Biochemist: The design is an 86-residue minibinder against a YHS domain-containing protein from Hyphomicrobiales, possibly just one domain of it. How does it sit?

Target: MRTPRLFGPLLGIACAGLLAGAAQATPGLTERVVSDPASGIALYGYDPVAYFTDGRPVQGRRDIEVEWGGAAWRFESEANRAAFLSKPEAYAPRYGGYDPRAVARGVAAAGHPLLFRISGDRLYLFRSPEDRDAAANLREADAAWPKLRRQLIEN

Starting binder: SAYLIEFEVEDDTEFRVDPEMRVSYRRPGDDDFVPLDAADPEAAKLFTVNGKPPTEEELDDIIFAIRMADFMGDDESAGLRIVRPP

The predicted pose of the binder on its target:
């Protein structure tokens, strides 16, 4: 992969790496959970419980927050926060929110918080609407994820 | 790996991201937006990556970057013209 350069005078689009240039353990796509690189907030502030309860992406409130898994998580309600705390692994996205097709190839490429699917009672995020609609490669991603996750958290 | 994709886009090209997250584009002087498809050779002409036409994979990454710019509201600072529906 070539060293990227900002498009235009100021990069407004980053795959997770730009603002994490000063990051410690998670530069770019090395985060355990897809996060807003400017703030470090998981899922760009979207409520991980609301995907299940509301069936759609819902922004969490900045005043309803917990730290878990090295990231800050926000919730639309105190009830959602309590649900997350009781079972964080059940609500957090599979593969940390990385796209399953990329994970199947051993690559941590971020999914989009608005491109989601619930399958087998788990949340998945995707890079494109086509990948979400196909929902392919989940078995391959399951097989590849443990090694990829170790690579993401080791220094 | 986390990567910033560097690309240049033809001047004054406009983009739109619909509620289904499909991206479309319109060149200056055109009336209508058309789908931005990574497999379309006409779409590849809109961009250069390191002075060259993008590969299909690079174009797919560019389309994702446009979705993210729309989502984050960073389109203007990224040098992208994203038109939002009324």
């Amino acid at each position: 992969m070539r060293t990227p350069r900002l498009f235009g005078p100021l990069l407004g689009i980053a795959c997770a790496g730009l603002l994490a240039g000063a990051a410690q353990a998670t530069p770019g796509l090395t985060e355990r959970v897809v996060s807003d690189p400017a703030s470090g907030i998981a899922l760009y502030g979207y409520d991980p419980v609301a995907y299940f309860t509301d069936g759609r992406p819902v922004q969490g409130r900045r005043d309803i927050e917990v730290e878990w898994g090295g990231a800050a998580w926000r919730f639309e309600s105190e009830a959602n926060r309590a649900a997350f705390l009781s079972k964080p692994e059940a609500y957090a996205p599979r593969y940390g929110g990385y796209d399953p097709r990329a994970v199947a190839r051993g690559v941590a490429a971020a999914g989009h918080p608005l491109l989601f699917r619930i399958s087998g009672d788990r949340l998945y995020l995707f890079r494109s609407p086509e990948d979400r609609d196909a929902a392919a490669n989940l078995r391959e991603a399951d097989a590849a994820w443990p090694k990829l996750r170790r690579q993401l958290i080791e220094n | 790996s986390a990567y910033l994709i560097e690309f240049e886009v033809e001047d004054d090209t406009e983009f739109r991201v619909d509620p289904e997250m499909r991206v479309s584009y319109r060149r200056p002087g055109d009336d209508d937006f058309v789908p931005l498809d990574a497999a379309d050779p006409e779409a590849a002409k809109l961009f250069t990556v390191n002075g060259k036409p993008p590969t299909e994979e690079e174009l797919d990454d560019i389309i994702f970057a446009i979705r993210m710019a729309d989502f984050m509201g960073d389109d203007e600072s990224a040098g992208l013209r994203i038109v939002r529906p009324p």

Structural biologist: Mostly through its second helix. There, binder Phe64, Met68, Phe71 and Met72 cover a target surface that includes Tyr44, Tyr46 and His112 to Leu114, while Asp61 and Arg67 engage target Arg127. From the second strand, binder Met21 reaches target His112, Leu114, Leu115 and Pro129. All structures and binding effects here are computed, not measured, and may be mistaken.

Biochemist: With that design as the template, what does R67W do?

Structural biologist: Predicted binding is greatly reduced. Binder Arg67 hydrogen-bonds to the backbone of target Arg127 and lies against Ser128. A rigid indole probably cannot reproduce that reach, but this variant has no reliable placement, so its contacts are unknown.

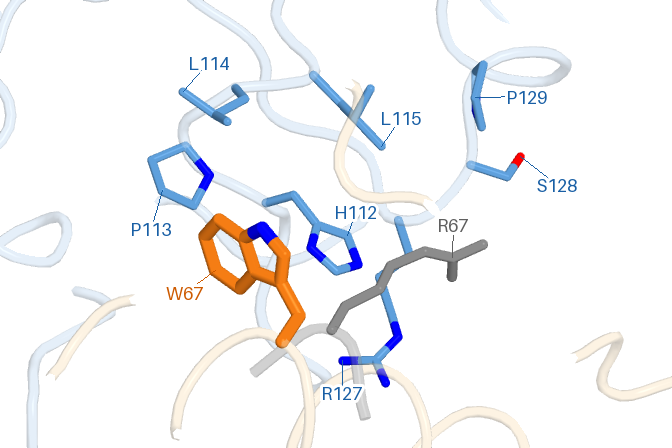
R67W, with the old side chain gray, the new one orange and target residues blue, including His112, Arg127 and Ser128. Each close-up shows one of several predicted models, with close polar atoms joined by dashes; some don't hold up in repeat predictions, and the text doesn't count them.

Biochemist: What about M21L together with T48L?

Structural biologist: Predicted affinity increases, and this becomes the template. Leu21 keeps methionine's contacts with target His112, Leu114 and Leu115 but gives up Pro129. Loop position 48 has no steady partner before or after. The binder also shifts, and its Asp11 forms a backbone hydrogen bond with target Leu6. Leucine plausibly suits the greasy patch, though neither replacement can take the credit alone.

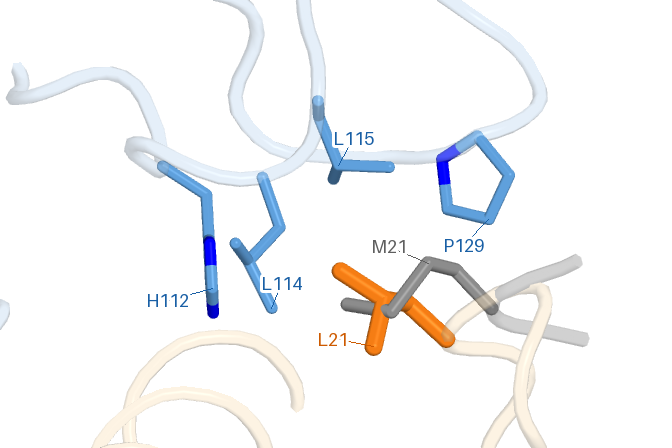
M21L beside target His112, Leu114, Leu115 and Pro129.

Biochemist: And A2E, in the binder's N-terminal loop?

Structural biologist: Predicted binding is improved, so Glu2 is carried forward. Neither alanine nor glutamate makes a lasting contact here. As the binder resettles, its Leu48 meets target Pro4, and its Arg22 leaves Pro129 and the like-charged Arg132. Relieving that repulsion might help, but no direct interaction explains the gain.

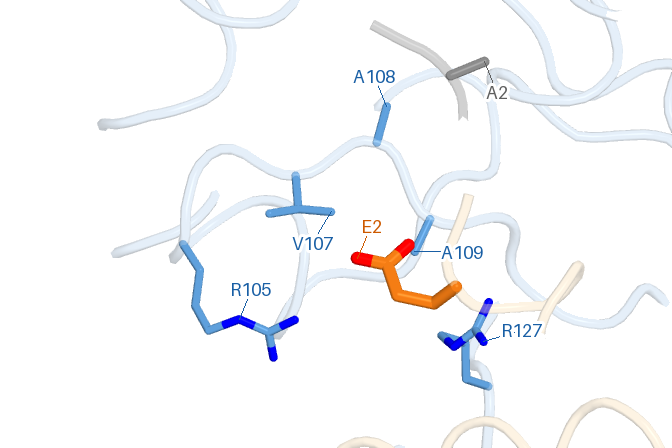
A2E, with the old binder overlaid on the new pose, and target Arg105, Val107, Ala108, Ala109 and Arg127.

Biochemist: How does K45A fare, in the first helix?

Structural biologist: Predicted binding is essentially unchanged, and the template keeps Lys45. The lysine has no regular partner, whereas Ala45 makes a backbone hydrogen bond with target Arg5. Binder Leu48 loses target Pro4 in the adjusted pose, so these small changes may cancel.

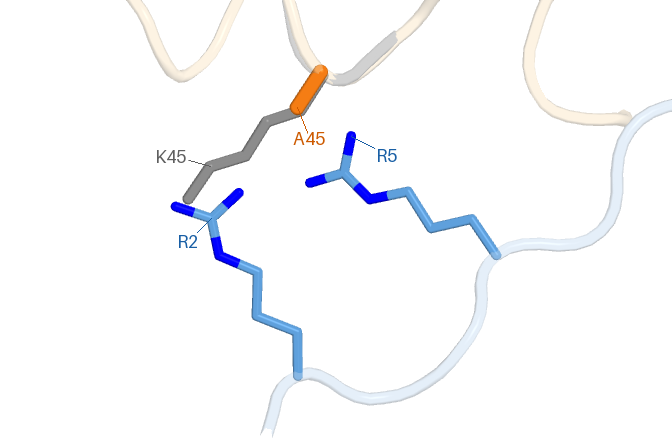
K45A, with the old binder superimposed on the new pose, and target Arg2 and Arg5.

Biochemist: What happens with S1D?

Structural biologist: Predicted affinity stays about level, so Ser1 remains. Serine only grazes target Ala108, and aspartate brushes Ala108, Leu152 and Asn155. Binder Glu2 and Tyr3 pick up target Gly21 and Val107, while Leu48 leaves Pro4. The terminus seems too loosely engaged for its new charge to matter.

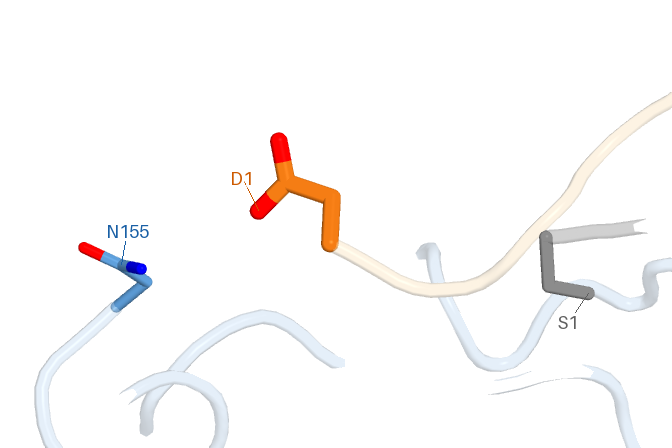
S1D, with the old binder overlaid on the new pose, and target Asn155.

Biochemist: And an aromatic ring in the loop, with L48F?

Structural biologist: Again predicted binding is about unchanged, and Leu48 stays. The leucine rests on target Pro4, while phenylalanine finds nothing steady. Losing that contact at no clear cost suggests it contributes little.

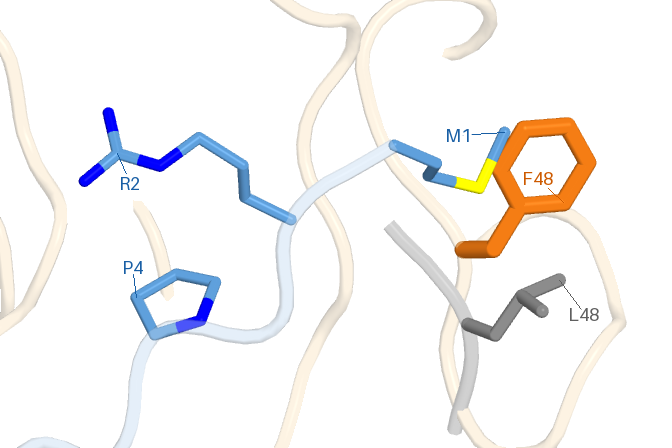
L48F with target Met1, Arg2 and Pro4.

Biochemist: Back on the second helix, what does F71E give?

Structural biologist: A large decrease in predicted affinity. Binder Phe71 nestles among target Tyr44, Tyr46, His112, Pro113 and Leu114. Glutamate hydrogen-bonds to Tyr46 and still touches His112 and Leu114, but loses Tyr44 and Pro113. Binder Asp60 also swaps its salt bridge from target Arg101 to Arg127. One hydrogen bond probably cannot repay losing the ring and putting a charge in such a nonpolar site.

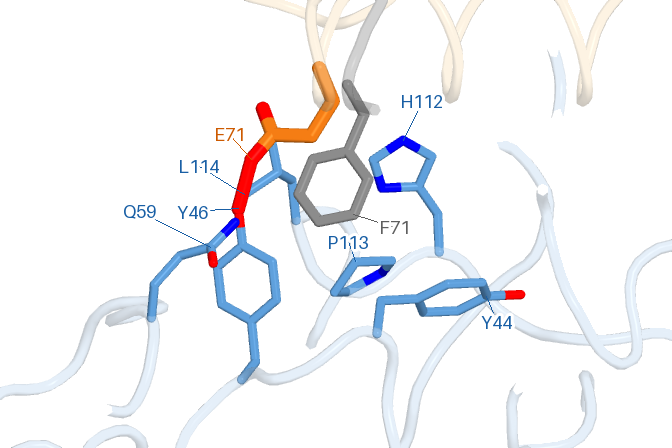
F71E among target Tyr44, Tyr46, Gln59, His112, Pro113 and Leu114.

Biochemist: What about E20D with L21V?

Structural biologist: Predicted binding is reduced, so the template holds. Glu20 only skims the target, while Asp20 forms a salt bridge with target Arg132. Val21 meets the same His112, Leu114 and Leu115 as leucine. Binder Arg22 gains target Pro129 and a salt bridge to Glu130, but comes close to Arg132 again. That repulsion or valine's shorter reach could be responsible, and the two replacements cannot be separated.

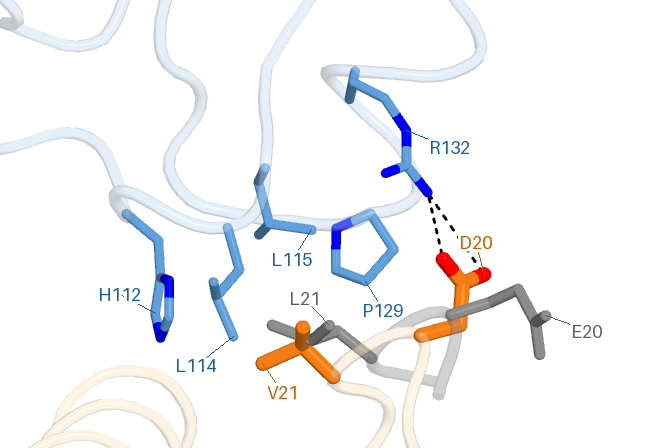
E20D and L21V with target His112, Leu114, Leu115, Pro129 and Arg132.

Biochemist: What does adding a hydroxyl with F64Y do?

Structural biologist: Predicted affinity increases, and Tyr64 joins the template. Phe64 lies against target Gly111, His112 and Arg127. Tyrosine keeps Arg127, trades the others for Ala109, and hydrogen-bonds to the backbone of Ala110. Binder Asp60 and Asp61 gain salt bridges with target Arg127 and Arg105 respectively, and Arg67 reaches His112, although Met68 loses Tyr44 and Leu48 loses Pro4. An exposed loop backbone is a natural partner for a hydroxyl, and that anchor may help align the helix's charges.

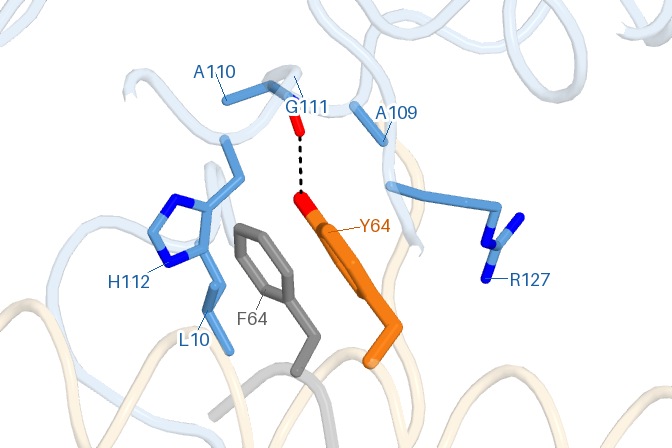
F64Y with target Ala109, Ala110, Gly111, His112 and Arg127.

Biochemist: How does K45A behave on this template?

Structural biologist: This time predicted binding is sharply reduced. Neither residue at 45 holds the target, yet the binder moves, losing the Asp60 and Asp61 salt bridges it has just gained and Arg67's contact with target His112. Binder Arg67 picks up Pro129, and Met68 regains Tyr44. The effect looks indirect, and it shows that a replacement tolerated in one background can be costly in another.

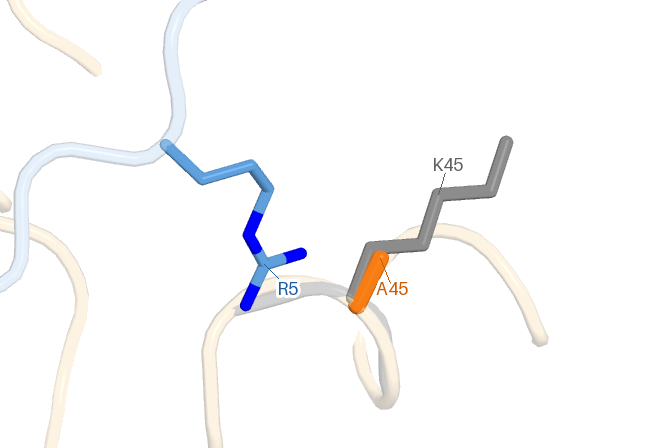
K45A, with the old binder laid over the new pose, and target Arg5.

Biochemist: And E10S combined with A65R?

Structural biologist: Predicted affinity decreases steeply. Neither position has a steady target contact before or after, but the binder adopts a different pose. A bulky cation at 65, on the binding helix, might be awkward near an arginine-rich surface. The contacts do not establish that, and E10S could contribute.

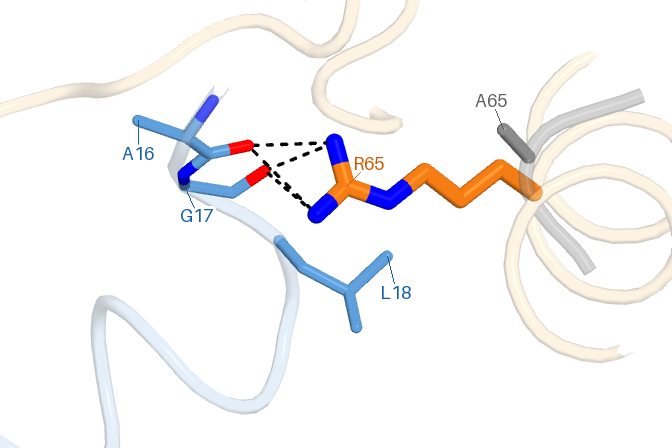
A65R, with the old binder overlaid on the new pose, and target Ala16, Gly17 and Leu18.

Biochemist: What comes of F71Y?

Structural biologist: Predicted binding is much reduced. Tyrosine keeps phenylalanine's contacts with target Tyr46, His112 and Pro113, adds Leu114 and hydrogen-bonds to Tyr46, but loses Tyr44. The salt bridges from binder Asp60 to target Arg127 and from Asp61 to Arg105 break too. Both glutamate and tyrosine here gain a bond to Tyr46 and abandon Tyr44, which suggests a polar tip draws this side chain out of position.

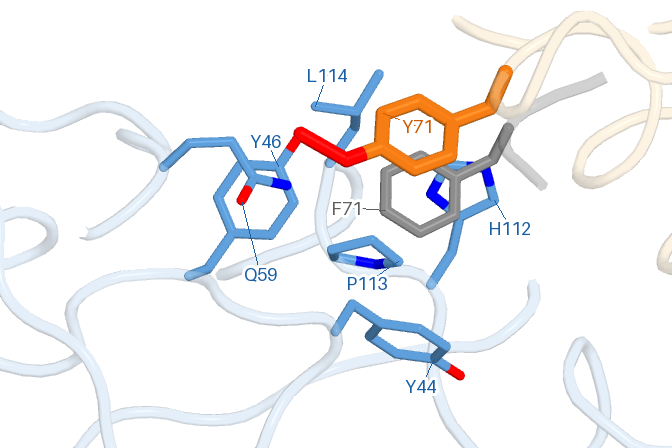
F71Y among target Tyr44, Tyr46, Gln59, His112, Pro113 and Leu114.

Biochemist: What about E57S, earlier in that helix?

Structural biologist: Predicted affinity decreases. Both side chains make only glancing contact with target Arg105. Still, the binder slides, and the same two salt bridges go, along with Arg67's contact with target His112. A new bridge from binder Arg22 to target Asp133 does not compensate. Glu57 may supply longer-range attraction to the target's arginines.

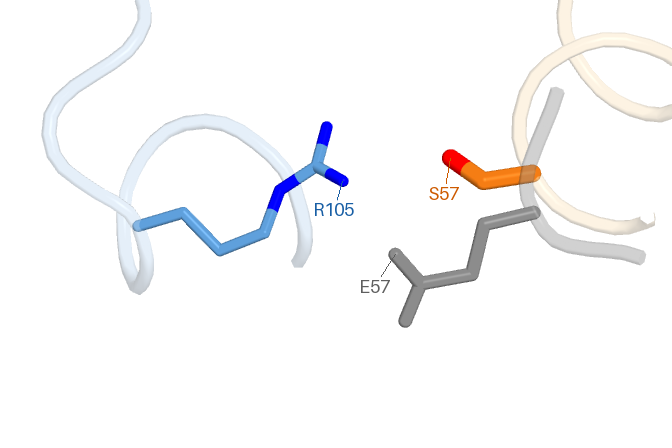
E57S beside target Arg105.

Biochemist: And M72K?

Structural biologist: With lysine, predicted binding is reduced. It leans on target Tyr44 as methionine does, but brings a charge to the edge of the aromatic patch. Binder Arg22 again pairs with target Asp133, while the same Asp60 and Asp61 bridges are lost. A neutral side chain probably seats the helix better.

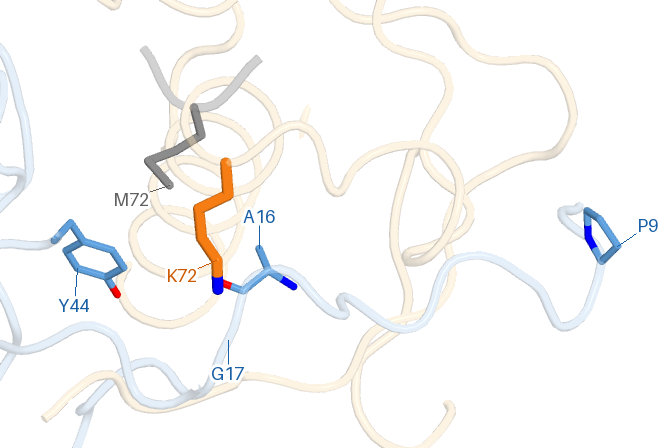
M72K with target Pro9, Ala16, Gly17 and Tyr44.

Biochemist: What does E2A, restoring the original alanine, do?

Structural biologist: It brings a large decrease in predicted affinity. In this template Glu2 lightly touches target Ala16, Val107 and Ala108, whereas alanine just grazes Leu18. Binder Asp61 loses target Arg105 and Arg67 loses His112, despite new salt bridges from Arg22 to Asp133 and from Arg67 to Glu130. Glutamate is thus favored in both backgrounds, perhaps through general electrostatics, since its own contacts explain little.

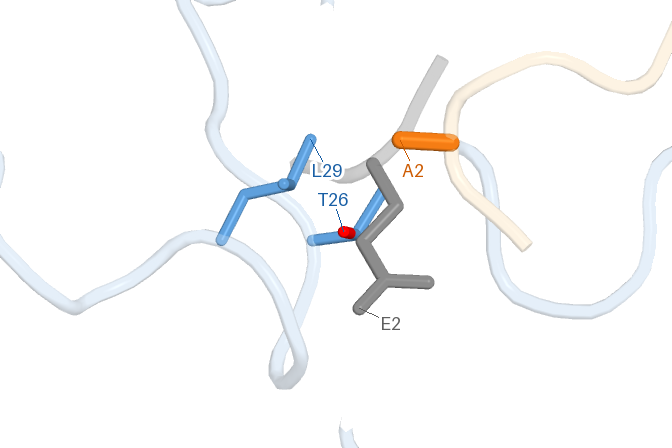
E2A, with the old binder superimposed on the new pose, and target Thr26 and Leu29.

Biochemist: Which design comes out best overall?

Structural biologist: The template carrying A2E, M21L, T48L and F64Y. Its predicted binding is greatly improved over the start, and its interface is modelled with confidence.

Final binder: SEYLIEFEVEDDTEFRVDPELRVSYRRPGDDDFVPLDAADPEAAKLFLVNGKPPTEEELDDIIYAIRMADFMGDDESAGLRIVRPP

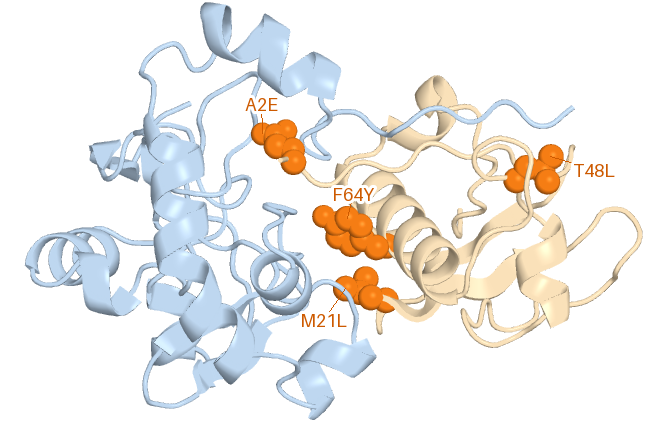
The final complex, with the target pale blue, the binder pale orange and side chains that differ from the start as orange spheres.

Biochemist: So what does this target want from a binder?

Structural biologist: The predictions favor a nonpolar core with polar anchors beside it. Binder position 71 needs a plain aromatic ring against target Tyr44, Tyr46, His112 and Pro113, flanked by methionines at 68 and 72. Leucine suits position 21, facing target Leu114 and Leu115. Tyr64 and Arg67 supply hydrogen bonds to the target backbone at Ala110 and Arg127, while Asp60 and Asp61 pair with target Arg127 and Arg105. Binder Glu2, Lys45 and Glu57 are worth keeping despite little direct contact.

The predictions disfavor a polar tip at 71, lysine at 72 and tryptophan at 67, as well as the pairs E20D with L21V and E10S with A65R. New salt bridges at the margin do not appear to repay unseating the second helix.